Engineer: The target is an antibiotic biosynthesis monooxygenase from Actinomycetota, possibly one domain of it: MIMRIWSARTSGDPQAYEQEFGSHVLDALGGLDGCRGAYLLRRSDETGTEFVTLTLFDSLADVRRFAGPDVDAANVSPAARAVLDDVDERVRHYTVVSAPTPP

The starting binder is a nanobody, numbered sequentially along its chain: QVQLVESGGGLVQPGGSLRLSCAASGSISRISYMGWYRQAPGKQRELVAHISTNGYTNYADSVKGRFTISRDNAKNTVYLQMNSLKPEDTAVYYCNELDEAGYIGIFLGGPAEESWGQGTQVTVSS

Structure prediction before any mutation:
């Protein structure tokens, strides 16, 4: 399994971003082939909120179907740049070698 | 492919109202997100409002309480009601569309298959 990790920051309302993720994005991931789910992580400081999305895929081939041939490129859209002040242009992928047993 | 056609722009006095429309056609079965962006001369394009297929909305702080985005899924059309217009609202307004994968990509750092309209000019002049 592959964990895809991407980070971005916003100075806007972090609750709106979190609500869209929880109410829309998580449900939509069910239609994304080879995706097992995602976590949205948050850290806030005096300049804003950092979000990190951890997305679990069955394989790198499944990531490539979602992300295109350069899986490490974020391909940040104008829509994302409109709601995010600072985005990582690169995405990291890790092999999951150990994980907790689901509850 | 999705084609987007904007209408409803024009010249209006401060405090006035306009309603923009954006009709989508083509490969529309996967549209998850539509919205409006604007670009004033010499400025970067900025978000005005977005609406999902399920009716969830997001507004720029500068337009909250004055602008309302709405969506008619049967017509694949999104509307922007602009009230209490100010000179600062003068810009070219662009309609934008994302399919479900493109919308997910906003959060995952993924692909951005977006469609854009040609733009409609809104001018607020005292």
């Amino acid at each position: 399994m592959i964990m895809r990790i991407w980070s971005a920051r916003t100075s806007g309302d972090p609750q709106a971003y979190e609500q869209e993720f929880g109410s829309h994005v998580l449900d939509a991931l069910g239609g994304l082939d080879g995706c097992r789910g995602a976590y949205l992580l948050r850290r806030s400081d005096e300049t804003g909120t950092e979000f990190v999305t951890l997305t679990l895929f069955d394989s790198l081939a499944d990531v490539r179907r979602f992300a295109g041939p350069d899986v490490d490129a974020a391909n940040v859209s104008p829509a994302a740049r409109a709601v995010l002040d600072d985005v990582d242009e690169r995405v990291r992928h890790y092999t999951v070698v150990s994980a907790p047993t689901p509850p | 492919q999705v084609q987007l056609v904007e209408s409803g722009g024009g010249l209006v006095q401060p405090g006035g109202s306009l309603r923009l429309s954006c009709a989508a056609s083509g490969s529309i079965s996967r549209i998850s997100y539509m919205g409006w962006y604007r670009q004033a001369p010499g400025k970067q394009r900025e978000l005005v409002a977005h609406i999902s297929t399920n009716g969830y909305t997001n507004y720029a702080d500068s337009v909250k309480g004055r602008f309302t985005i709405s969506r008619d899924n049967a017509k694949n059309t999104v509307y922007l009601q602009m009230n209490s217009l100010k000179p600062e609202d003068t810009a070219v307004y662009y309609c934008n569309e994302l399919d479900e994968a493109g919308y997910i990509g906003i959060f995952l750092g993924g692909p951005a298959e977006e469609s854009w309209g040609q733009g409609t000019q809104v001018t607020v002049s005292s």

Analyst: The structures and binding effects here, however plausible, are computed rather than measured.

Engineer: The first candidate has I104->L and L108->K in CDR3. Does that raise, lower or preserve binding?

Analyst: It lowers predicted binding sharply, and no reliable pose emerges. In the starting design, binder I104 rests on target A28, and L108 on target T53, T55 and F66. Lysine may bring a charge into a largely nonpolar spot, but this pair cannot separate the replacements. The starting design remains the reference.

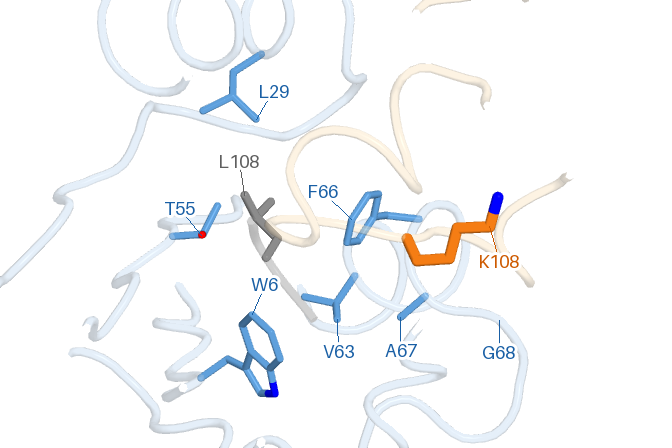
L108->K overlaid on the reference pose near target T55 and F66, with the old side chain gray, the new one orange and target residues blue. Here and below, any dashes link polar atoms that lie close in one sampled model; the text goes by what most predictions agree on, which may be fewer bonds.

Engineer: Do N58->D in CDR2 and L108->I help or hurt?

Analyst: Neither, by prediction, so the reference stays. Binder N58 only grazes target V83, and aspartate makes no lasting contact. Isoleucine at 108 loses target T55 but keeps T53, F66 and the backbone hydrogen bond to R4, while binder I106 gains a backbone bond to target Y17. A nonpolar side chain of leucine's size seems tolerable.

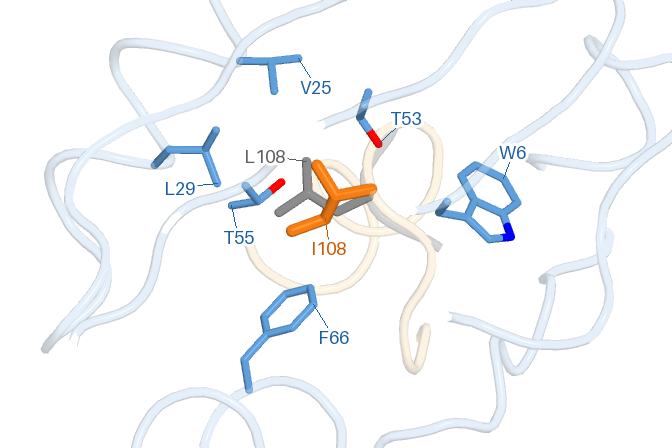
L108->I with target T53, T55 and F66.

Engineer: After D99->S and I106->V in CDR3, does the binder attach better?

Analyst: Yes, it is predicted to attach better, and this becomes the reference. Position 99 has no persistent target contact before or after. The smaller valine keeps target A80 and releases A79, while binder I31 gains contact with target H24. The loop may settle more comfortably, but neither replacement can take the credit alone.

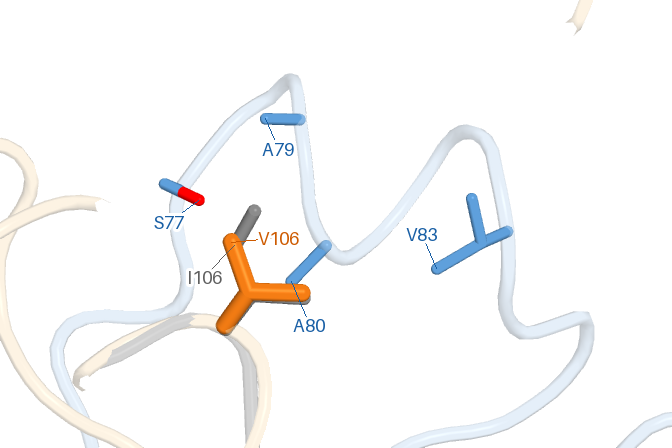
I106->V with target A79 and A80.

Engineer: Is N54->D in CDR2 bad news for binding?

Analyst: No, good news: predicted binding rises, and the replacement carries forward. Both side chains lie against target H24 and hydrogen-bond to it. A carboxylate may be the stronger partner, especially if the histidine is protonated. Nearby, binder Y33 gains a hydrogen bond to target E20, while binder S52 and N58 lose theirs to target E20 and A82, respectively.

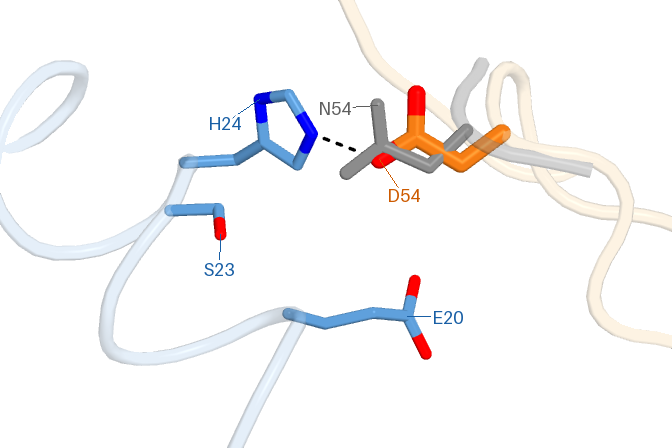
N54->D with target E20, S23 and H24.

Engineer: Do I31->N and M34->R in CDR1 give better affinity than the reference has?

Analyst: Yes, better predicted affinity, and both enter the reference. Asparagine keeps isoleucine's contact with target H24 and adds a hydrogen bond, which suits that polar ring. Binder Y33 shifts from target E20 to A79, and binder S52 regains its bond to E20. Position 34 has no stable target contact either way, though its contribution cannot be excluded.

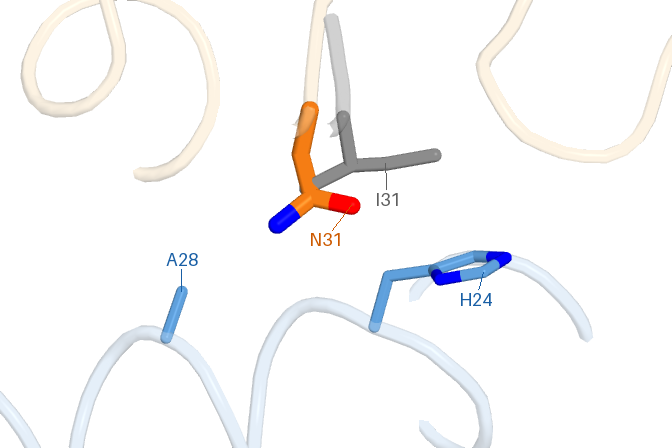
I31->N with target H24 and A28.

Engineer: Explain what G109->S in CDR3 does to binding.

Analyst: It greatly impairs predicted binding. The glycine's backbone hydrogen-bonds to target R4 and N75. Serine still bonds to both and also touches target W6, but binder F107 loses its backbone bond to target T53, and binder H50 and D54 lose packing on target A79 and E20. Accommodating a side chain may displace the loop.

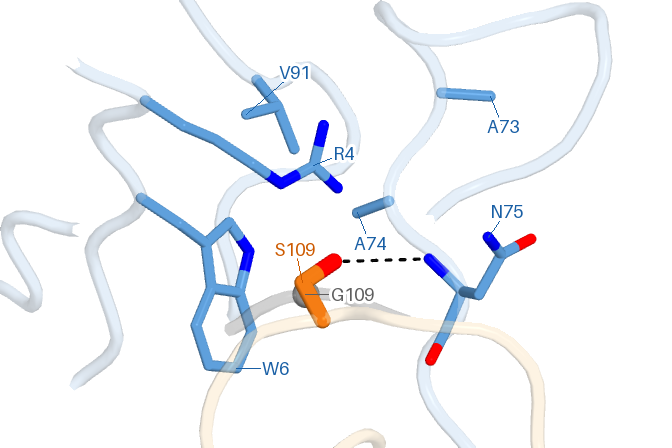
G109->S with target R4, W6 and N75.

Engineer: Do Y33->N in CDR1 and G110->P in CDR3 raise, lower or preserve binding?

Analyst: They lower predicted binding steeply, leaving no dependable pose. Binder Y33 lies against target A79, while G110 only brushes target R4, F66 and N75. Asparagine offers less packing surface and proline restricts the backbone, so either could be responsible.

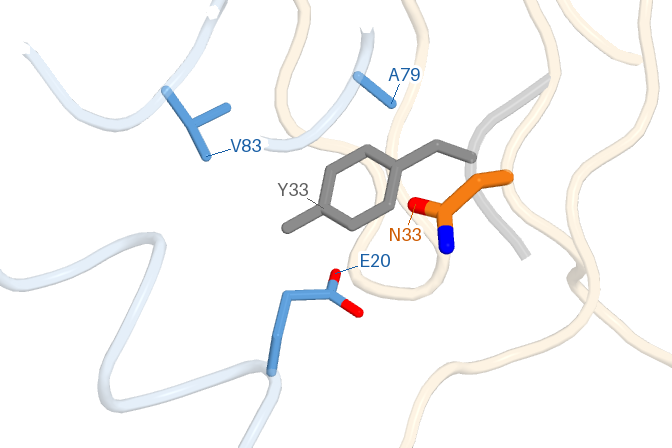
Y33->N overlaid on the reference pose near target E20, A79 and V83.

Engineer: Does G105->N in CDR3 help or hurt?

Analyst: It hurts badly in the prediction, and no convincing pose is found. The glycine hardly meets target F66, so contacts explain little. The loop may need a backbone shape or tight clearance that glycine allows.

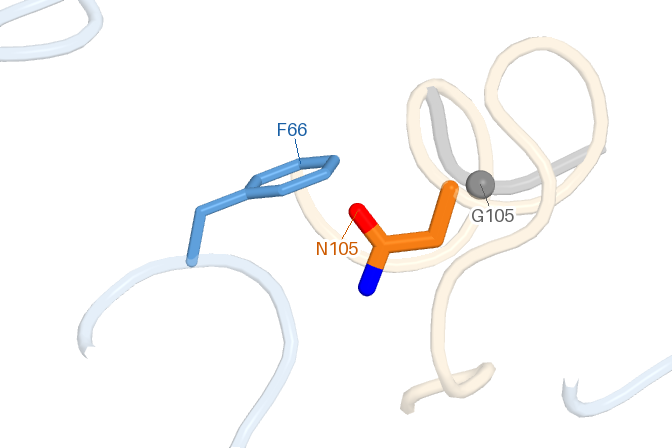
G105->N with target F66.

Engineer: With E100->V and G109->A in CDR3, does the binder attach better?

Analyst: No, it is predicted to attach far less well, without a reliable pose. Binder E100 only skims target A28, whereas G109 bonds to target R4 and N75. The serine result makes 109 the likelier cause, though this pair cannot establish that.

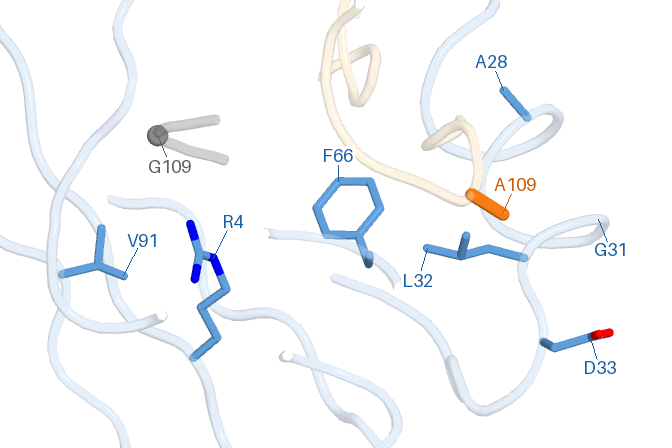
G109->A overlaid on the reference pose near target R4, F66 and V91.

Engineer: Are Y103->F and F107->L in CDR3 bad news?

Analyst: Yes, predicted binding suffers heavily, and the pose becomes uncertain. Binder Y103 hydrogen-bonds to target E20 and leans on H24 and V25, while binder F107 nestles against target Y17, E20, F21 and V25. One replacement removes a hydroxyl and the other a broad aromatic face. Either loss could matter.

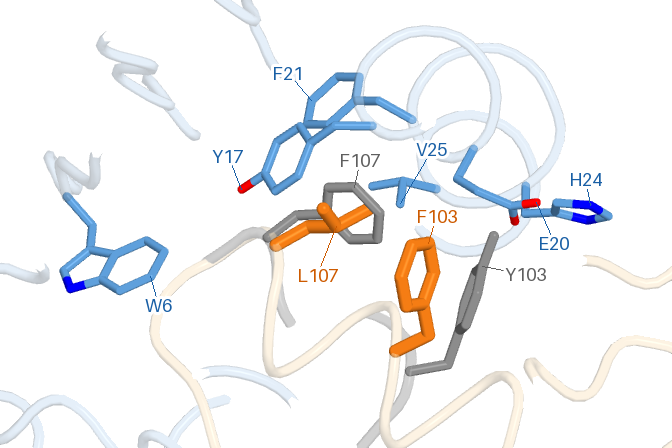
Y103->F and F107->L with target Y17, E20, F21, H24 and V25.

Engineer: Does G109->Y give better affinity than the reference has?

Analyst: No, much poorer predicted affinity, with no trustworthy pose. A large ring probably cannot fit where the binder's backbone approaches target R4 and N75.

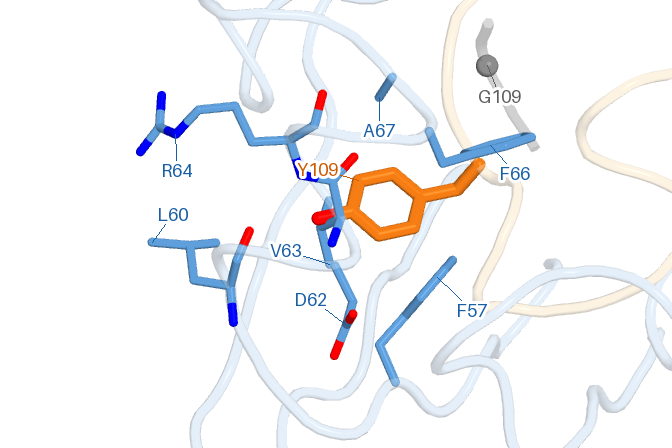
G109->Y overlaid on the reference pose near target F57, V63 and F66.

Engineer: What does G109->F do to binding?

Analyst: It severely impairs predicted binding, again without a clear pose. Phenylalanine lacks tyrosine's hydroxyl yet also fails in place of the glycine beside target R4 and N75, suggesting a problem of bulk or backbone shape.

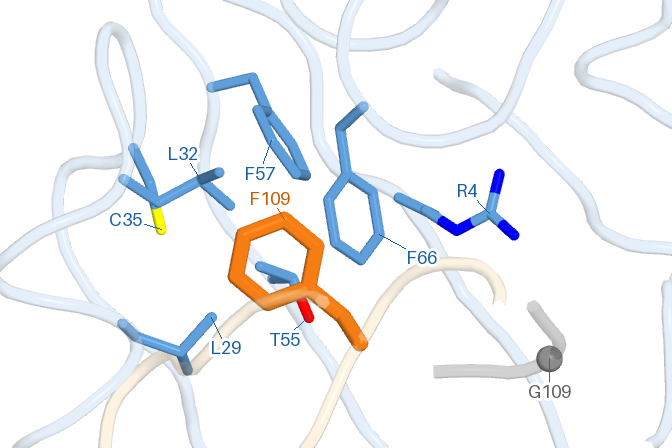
G109->F overlaid on the reference pose near target R4, T55, F57 and F66.

Engineer: Do D54->S and G109->W raise, lower or preserve binding?

Analyst: They lower predicted binding greatly, and no pose is convincing. Binder D54 hydrogen-bonds to target H24 and, through its backbone, to E20, despite sharing E20's charge. Serine would remove that repulsion but might not reach the histidine. Tryptophan at 109 could explain the loss by itself, so serine's effect remains unknown.

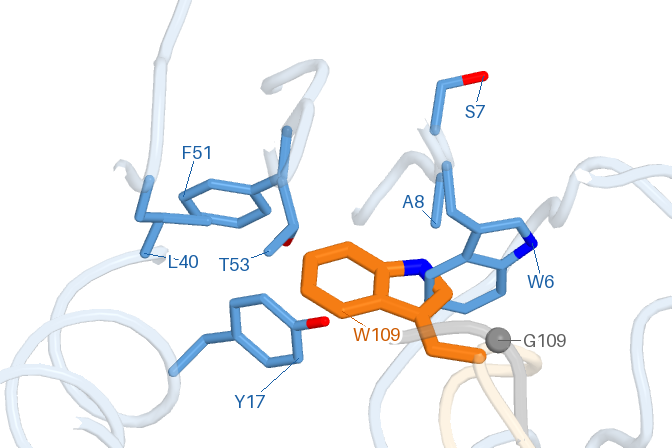
G109->W overlaid on the reference pose near target W6, Y17 and T53.

Engineer: Do N58->Y and G109->V help or hurt?

Analyst: They hurt predicted binding considerably, with no settled pose. Binder N58 makes only glancing contact with target A82 and V83. Branched valine probably disturbs the backbone's approach to target R4 and N75, so this says little about tyrosine at 58.

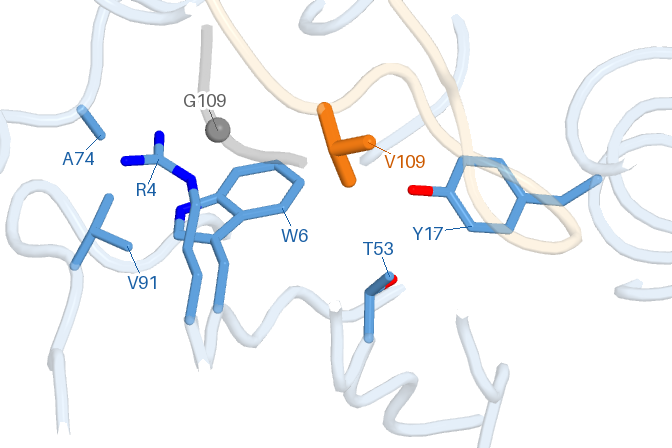
G109->V overlaid on the reference pose near target R4, W6 and A74.

Engineer: With G109->A alone, does the binder attach better?

Analyst: No, it is predicted to attach much less well, and the pose is unreliable. Even an added methyl group is enough, without E100->V. The backbone bonds to target R4 and N75 apparently work best with glycine's small size or conformational freedom.

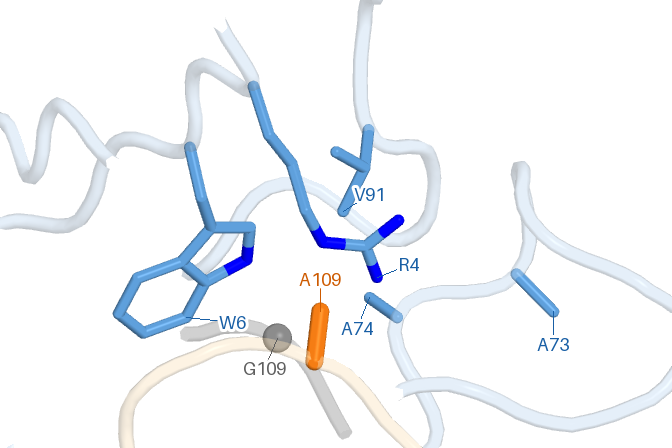
G109->A with target R4, W6 and A74.

Engineer: Is L108->K alone bad news?

Analyst: Yes, predicted binding suffers greatly, with no credible pose, even with binder I104 unchanged. Leucine fits against target T53, T55 and F66 while its backbone bonds to R4. Lysine would probably bury a charge there, close to that positive arginine.

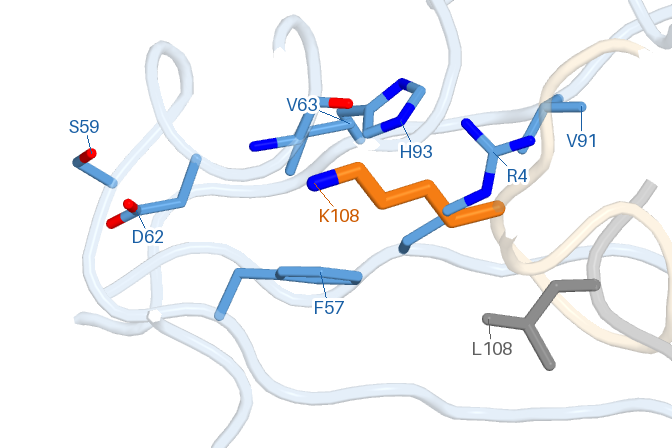
L108->K overlaid on the reference pose near target R4, F57 and V63.

Engineer: Does S52->I in CDR2 give better affinity than the reference has?

Analyst: No, poorer predicted affinity. Isoleucine still touches target E20 but cannot supply serine's hydrogen bond. Binder T53 trades its backbone bond to E20 for a side-chain one, and binder N31 loses target H24. The extra bulk seems to unsettle this polar network.

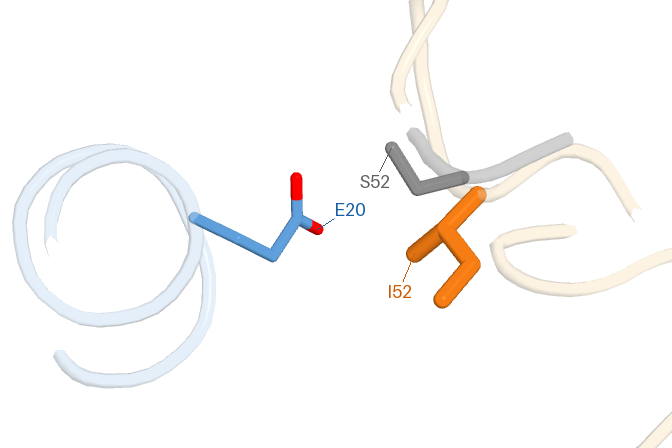
S52->I with target E20.

Engineer: What do Y56->M in CDR2 and V106->T in CDR3 do to binding?

Analyst: They strongly impair predicted binding. Methionine keeps tyrosine's contact with target A16 but loses Q19. The more polar threonine keeps target A80 but loses valine's backbone bond to Y17. Binder T53 and D54 also lose backbone bonds to target E20. A few gains elsewhere apparently do not compensate, and neither replacement is isolated.

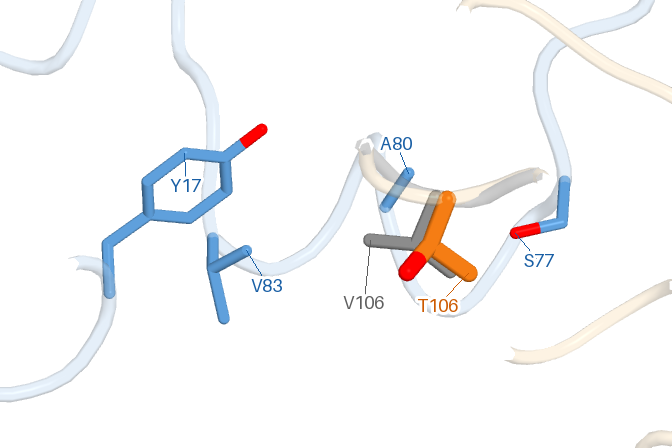
V106->T with target Y17, A80 and V83.

Engineer: Do F107->Y and L108->V raise, lower or preserve binding?

Analyst: They lower predicted binding substantially. Tyrosine retains phenylalanine's contacts, while valine loses target T55 and the backbone bond to R4, a bond isoleucine keeps. Binder S52 and T53 also loosen their hold on target E20. Valine may be too short, or the new hydroxyl poorly accommodated.

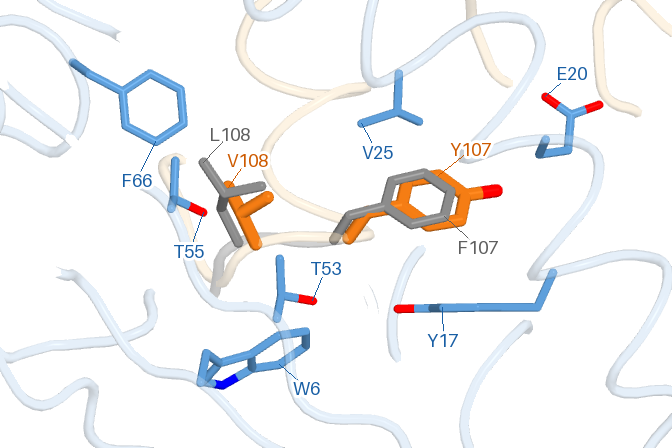
F107->Y and L108->V with target Y17, V25, T53, T55 and F66.

Engineer: Which design is best overall?

Analyst: The reference carrying I31->N, M34->R, N54->D, D99->S and I106->V. It has a confidently modelled interface and far better predicted binding than the start: QVQLVESGGGLVQPGGSLRLSCAASGSISRNSYRGWYRQAPGKQRELVAHISTDGYTNYADSVKGRFTISRDNAKNTVYLQMNSLKPEDTAVYYCNELSEAGYIGVFLGGPAEESWGQGTQVTVSS

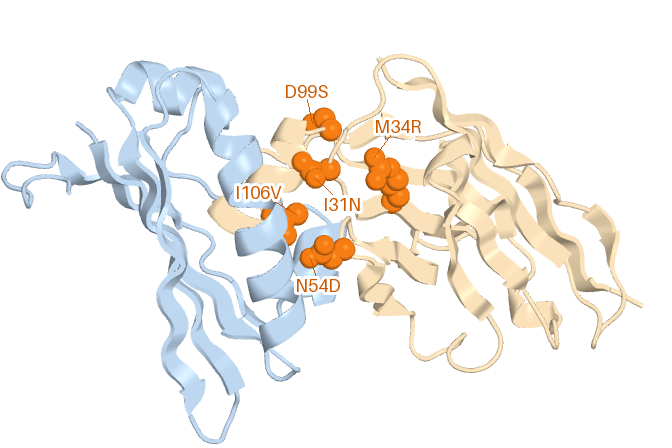
The final complex, with the target pale blue, the binder pale orange and side chains that differ from the start as orange spheres.

Engineer: What does this target want from a binder?

Analyst: The predictions favor a CDR3 that combines nonpolar packing with backbone hydrogen bonds. Binder F107 covers target Y17, F21 and V25, and a leucine-sized nonpolar residue at 108 meets target T53 and F66. Glycine is preferred at 109, beside target R4 and N75, and at 105. Binder I104 packs on target A28, L29 and F66, and V106 on target A80.

Around target E20 and H24, they favor hydrogen-bonding side chains: binder N31, S52, D54 and Y103, with binder R30 forming a salt bridge to target D27. The separate evidence is clearest for S52 and D54.

They disfavor every tested side chain at 109, asparagine at 105, lysine at 108 and isoleucine at 52. Replacements at 33, 56, 103, 107 and 110 fare poorly only as parts of pairs, so keeping those residues is a more tentative preference.